# Mutations in a minibinder against a Cytophagales ABC transporter ATPase

The surface considered here is a helical patch with acidic, neutral polar and hydrophobic side chains. It belongs to an ABC transporter ATPase from Cytophagales, of which the sequence shown may be a single domain. The binder is a 64-residue miniprotein. All structures, and all gains and losses in binding, are computed rather than measured.

Target sequence: MLVAFNSLPDHSKVWVYQANRILHETEINEITDYLSQQVANWESHGSPLQASFKFFYDKFLVLAVNADLQEPSGCSIDSSTKWLKNIQQTLNIDFFDRSIAYFENETLHFFPVLEAKKQVLAGKVSAETTLLNHQVNTLSDLKNNWKLKASDSFMKKYFV

Starting binder sequence: MDKYEKQVQEHIEYGQMGLRLRRILREAGLDPNNLSEEERKRAVEVLAKAAREDESLRQQYFDI

Each round mutates the reference, meaning the best design so far, and compares the variant with it. The first reference is the starting binder, which cannot be placed on the target with confidence.

## Round 1: R23E/Q60R

Taken as a whole, the R23E/Q60R variant is predicted to bind the target less tightly than the reference. The pair reverses a positive charge in the binder's second helix and adds one to its fourth. Neither design has a reliable position on the target, so contacts cannot explain the loss. Both mutations are discarded.

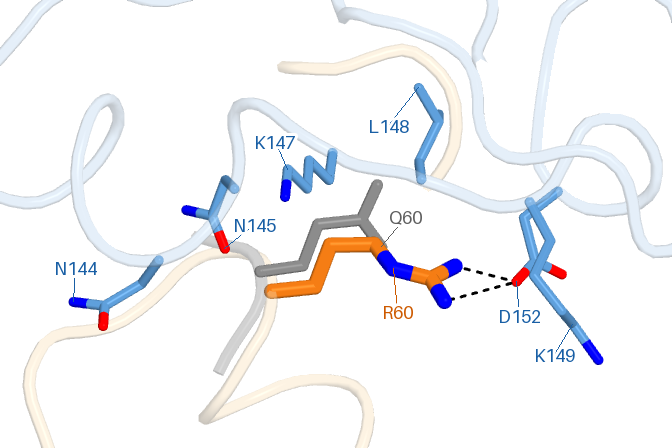
Q60R near target N144, K147, K149 and D152, with the reference laid onto the variant's pose; in close-ups the old side chain is gray, the new one orange and target residues blue. The close-ups each come from a single predicted structure, whose polar contacts are dashed; some don't hold up in repeat predictions, and the text doesn't count them.

## Round 2: R20W

R20W merits a look because it is predicted to impair binding. A flexible, charged side chain in the second helix gives way to a bulky aromatic one. Tryptophan can bury a large surface, but the binder's placement remains uncertain and no new contact can be assigned. R20 stays.

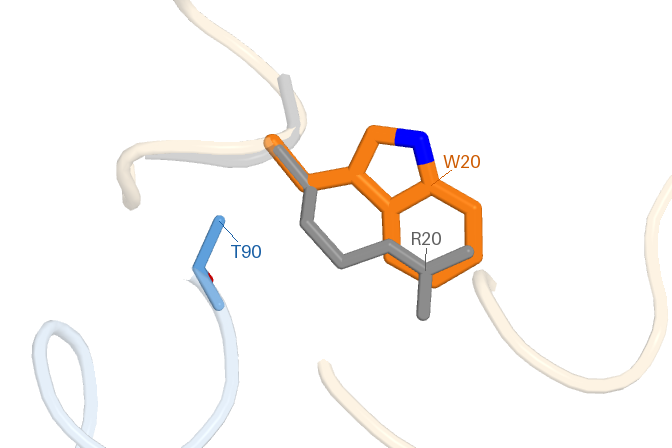
R20W, shown with target T90.

## Round 3: R22Y/R26K

With R22Y/R26K, predicted binding suffers. These positions lie about a turn apart on the second helix, where one loses its charge and the other keeps it on a smaller head group. With no dependable pose before or after, the cause is unresolved, and both arginines are retained.

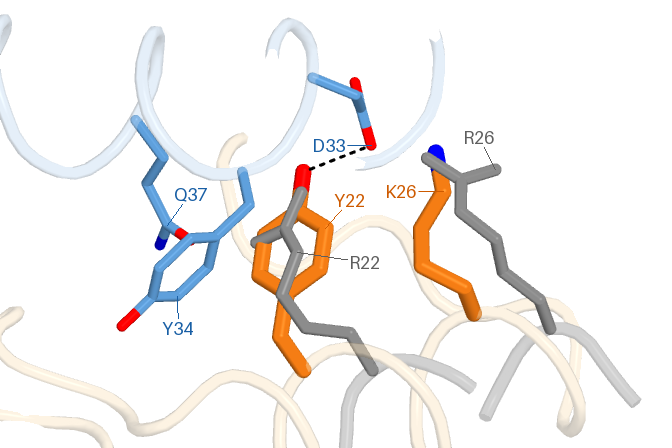
R22Y/R26K, shown with target D33, Y34 and Q37.

## Round 4: R20W/R23V

In terms of predicted binding, R20W/R23V is a step backward from the reference. The second helix trades two positive charges for hydrophobic side chains and still finds no well-defined site. R20W is already unfavorable alone, so the result says little about valine at 23. The pair is dropped.

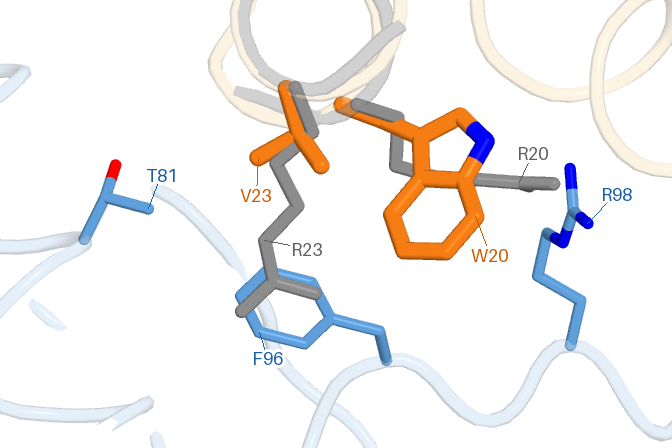
R20W/R23V near target T81, F96 and R98, with the reference laid onto the variant's pose.

## Round 5: N33D

Modeling suggests that, upon N33D, the binder loses affinity for the target. The mutation adds a negative charge to the loop after the second helix while barely changing the side chain's shape. Both poses are too uncertain to supply an explanation, and the starting binder remains the reference.

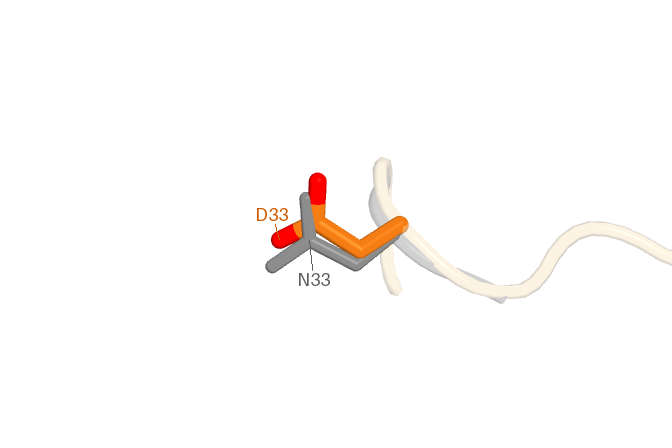
N33D, with the reference laid onto the variant's pose and no target residue close enough to draw.

## Round 6: E13K

The E13K variant's predicted grip on the target is far tighter than before. This charge reversal in the first helix gives the binder a well-defined position on the helical patch, yet K13 itself makes no consistent contact with the target.

The contacts therefore do not explain the gain. The added positive charge may suit a site containing target E30 and D33, or it may influence the binder's own conformation, but both ideas are inferences. E13K is carried forward in the new reference.

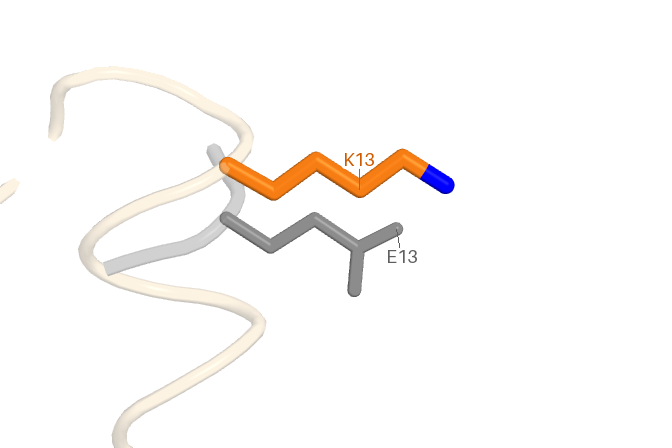
E13K, with no target residue close enough to draw.

## Round 7: M17V/Q60K

Taken together, M17V/Q60K is expected to make the binder hold the target far less tightly than the reference does. In the reference, M17 lies in the loop before the second helix and grazes target Y34, Q37 and Q38, while binder Q60 hydrogen-bonds to target Q89. The variant no longer has a reliable pose.

Valine is shorter than methionine and more restrictive for the backbone, and lysine replaces a neutral amide with a charge. Either could be responsible, and neither is kept.

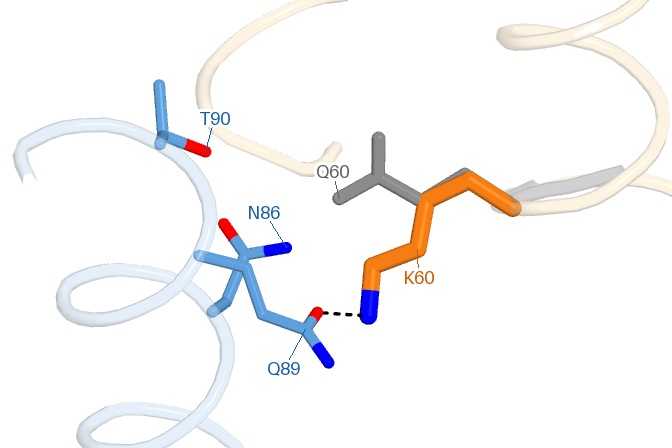
Q60K, shown with target N86, Q89 and T90.

## Round 8: R23M

R23M is of interest because it sharply impairs predicted binding. Binder R23 forms a salt bridge with target E30, and with methionine in its place the binder's position becomes uncertain.

Methionine preserves a long, flexible side chain but has no charge to pair with a carboxylate, which suggests that the charge is what matters. The earlier losses with glutamate and valine at 23 fit this reading, although both came with other mutations. R23 is retained.

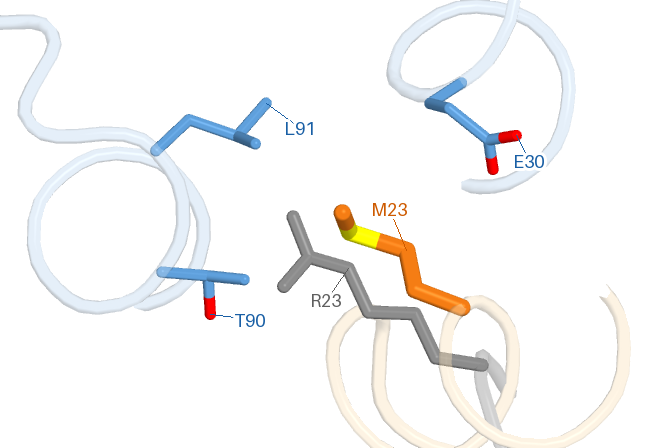
R23M, shown with target E30, T90 and L91.

## Round 9: R20H/N33K

With R20H/N33K, computed binding suffers badly. In the reference, binder R20 only brushes target T90, whereas binder N33 hydrogen-bonds to target D33. The variant cannot be placed reliably.

Lysine might seem a natural partner for an aspartate, but its longer reach may not reproduce the asparagine's bond. Histidine also removes most of the positive charge at 20, so the loss cannot be assigned to either mutation. The reference stands.

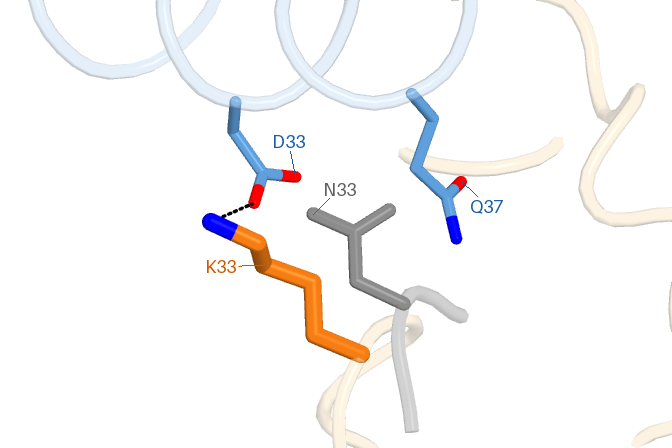
N33K, shown with target D33 and Q37.

## Round 10: G15F

In terms of predicted binding, G15F is an improvement over the reference. G15, in the loop before the second helix, makes only glancing contact with target Q37, Q38 and N41. F15 rests against Q37 and N41, and its backbone hydrogen-bonds to Q38. Nearby, binder L19 gains contact with target L91.

An aromatic ring can lie against amide side chains and their methylene groups, so a polar surface need not have a polar partner. The ring probably fills space that glycine leaves empty and helps seat the adjacent helix. G15F joins E13K in the reference.

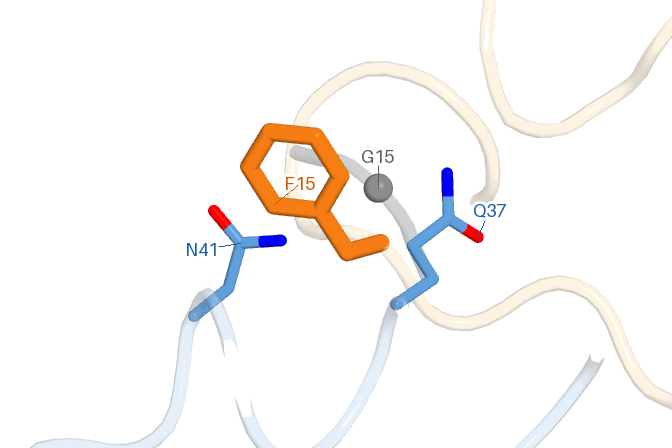
G15F, shown with target Q37 and N41.

## Round 11: Q60E/Y61I

Modeling suggests that, upon Q60E/Y61I, the binder gains affinity for the target. Both positions are in the fourth helix. In the current reference, Q60 only skims target Q89 and T90, and Y61 hydrogen-bonds to target N86. In the variant, E60 takes over the bond to N86 and I61 has no lasting target contact.

A carboxylate is a good acceptor for an asparagine amide, so glutamate may be the better partner. Neither mutation is tested alone, however, and the credit belongs to the pair. Both are carried forward.

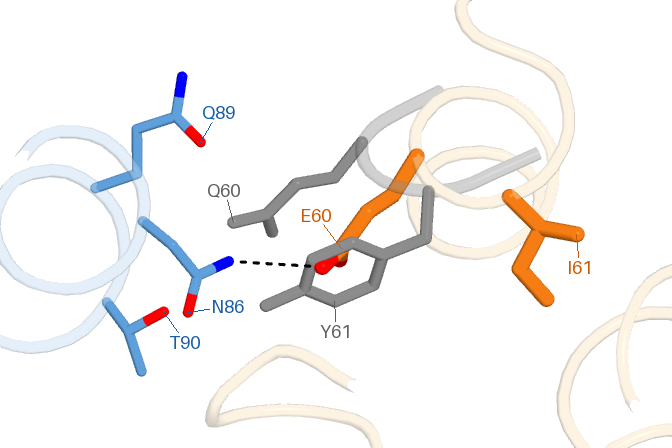
Q60E/Y61I, shown with target N86, Q89 and T90.

## Round 12: F15G

The F15G variant's modeled grip on the target is looser than before. Restoring glycine preserves the backbone hydrogen bond to target Q38 but removes the ring's contact with Q37 and N41. The bond from binder E60 to target N86 also disappears.

The backbone bond thus does not require phenylalanine. The ring's contribution appears to be surface contact, which may also steady more distant parts of the interface. F15 stays.

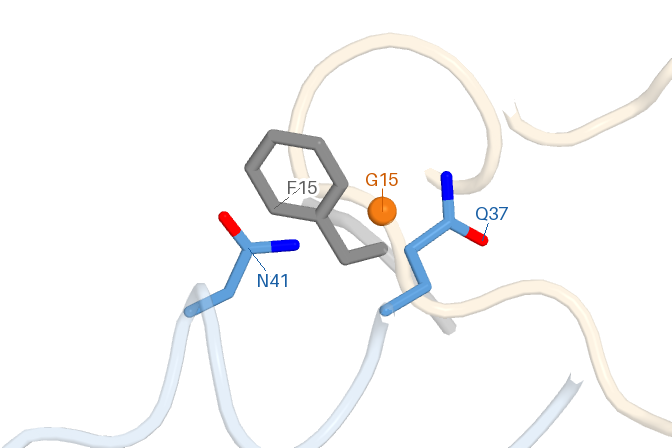
F15G, shown with target Q37 and N41.

## Round 13: F15Y/N33D

Taken as a whole, the F15Y/N33D variant is predicted to bind far less tightly than the reference. Binder F15 lies against target Q37 and N41, and binder N33 hydrogen-bonds to both the side chain and the backbone of target D33. After mutation, no pose is dependable.

Aspartate at binder position 33 lacks the amide donor and would face a like charge, a plausible penalty given that N33D is also unfavorable in round 5. Whether the tyrosine hydroxyl adds to the loss is unknown. Both mutations are discarded.

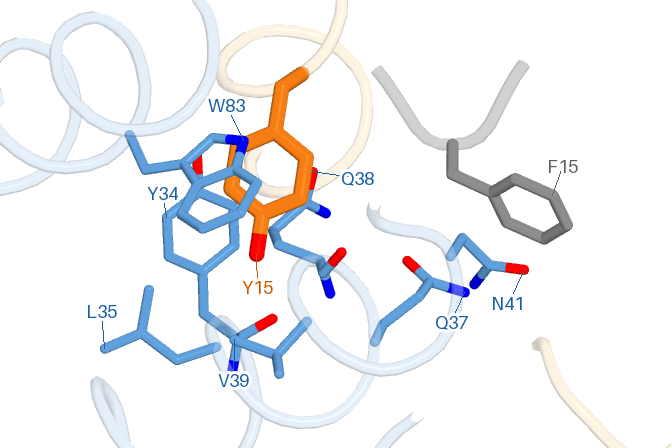
F15Y near target Y34, Q37, Q38, N41 and W83, with the variant laid onto the reference's pose.

## Round 14: F15T

F15T deserves attention because it greatly impairs predicted binding. Threonine still touches target Q37 but loses the contact with N41 and the backbone bond to Q38. Elsewhere, binder N33 loses its bond to the backbone of target D33, and binder E60 its bond to target N86.

The penalty exceeds that of glycine, so small size is unlikely to be the whole explanation. Threonine branches close to the backbone and may disturb a loop conformation that both glycine and phenylalanine allow. The reference keeps F15.

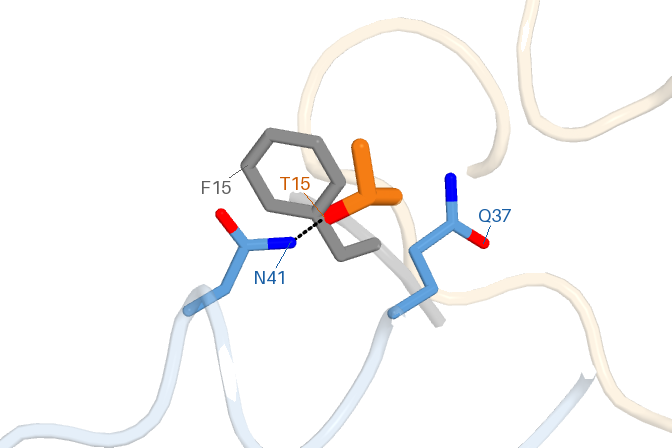
F15T, shown with target Q37 and N41.

## Round 15: L19P

With L19P, predicted binding suffers severely. L19, in the second helix, nestles among target E30, Y34, I87, T90 and L91, and its backbone hydrogen-bonds to target N86. The proline variant has no trustworthy placement.

Proline cannot fill this largely hydrophobic patch as leucine does. It also lacks a backbone amide hydrogen and may distort the helix, so side-chain and backbone effects could both contribute. L19 is retained.

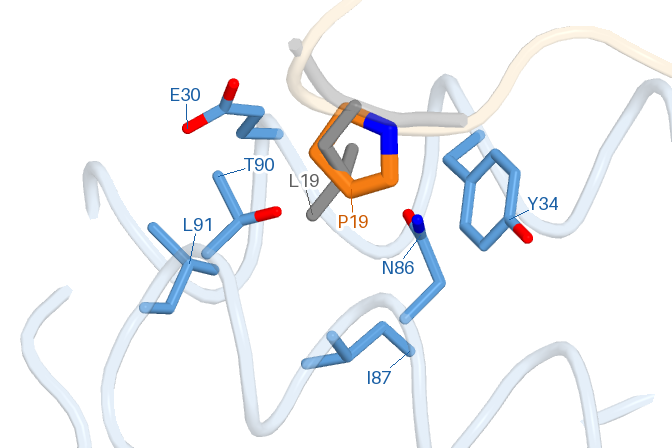
L19P near target E30, Y34, N86, I87, T90 and L91, with the variant laid onto the reference's pose.

## Round 16: L19R/R26E

In terms of predicted binding, L19R/R26E is a large step backward from the reference. The binder's position again becomes uncertain. Arginine at 19 would bring a charge to the patch around target Y34, I87 and L91, while glutamate at 26 would replace a salt bridge to target D33 with a repulsion. Either could account for the loss, and neither is kept.

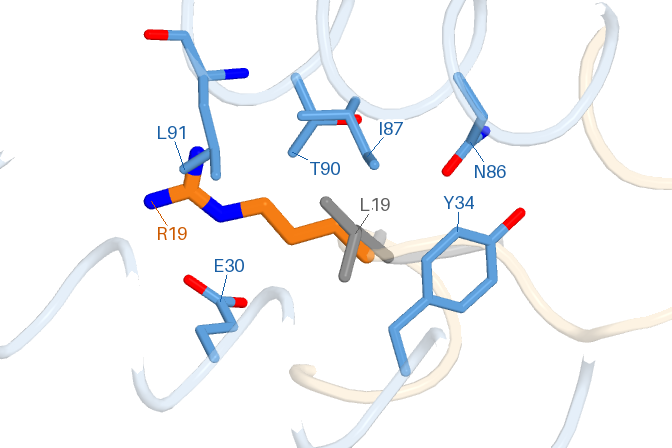
L19R near target E30, Y34, N86, I87, T90 and L91, with the variant laid onto the reference's pose.

## The final design and what the target favors

The best design overall is the round 11 variant, E13K/G15F/Q60E/Y61I. It is predicted to bind far better than the starting binder, and its interface is modeled with confidence.

Final binder sequence: MDKYEKQVQEHIKYFQMGLRLRRILREAGLDPNNLSEEERKRAVEVLAKAAREDESLRQEIFDI

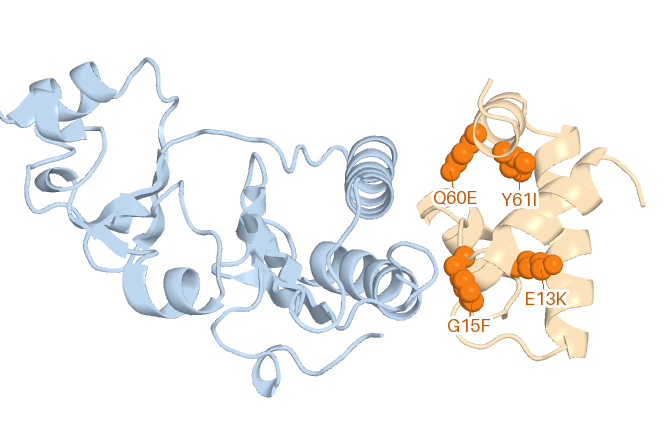
The final complex, with the target pale blue, the binder pale orange and the side chains that differ from the start as orange spheres.

The predictions favor a hydrophobic anchor flanked by positive charge. Binder L19 occupies the patch formed by target Y34, I87, T90 and L91. Binder R23 pairs with target E30, and binder R22 and R26 with target D33, with R22 also contacting target Y34 and Q37. Of these arginines, only R23 is tested alone. Lysine is strongly favored over glutamate at binder position 13, despite making no steady contact.

Around this core, the predictions favor phenylalanine at binder position 15 against target Q37 and N41, and a neutral amide at 33 for target D33. The backbone of binder P32 bonds to target Q37. Binder E60, supported only together with I61, supplies an acceptor for target N86.

The modeled results argue against removing the charge at binder position 23, placing proline at 19, or using glycine or especially threonine at 15. They also suggest, less directly, avoiding a charge on the hydrophobic anchor and acidic side chains facing target E30 and D33.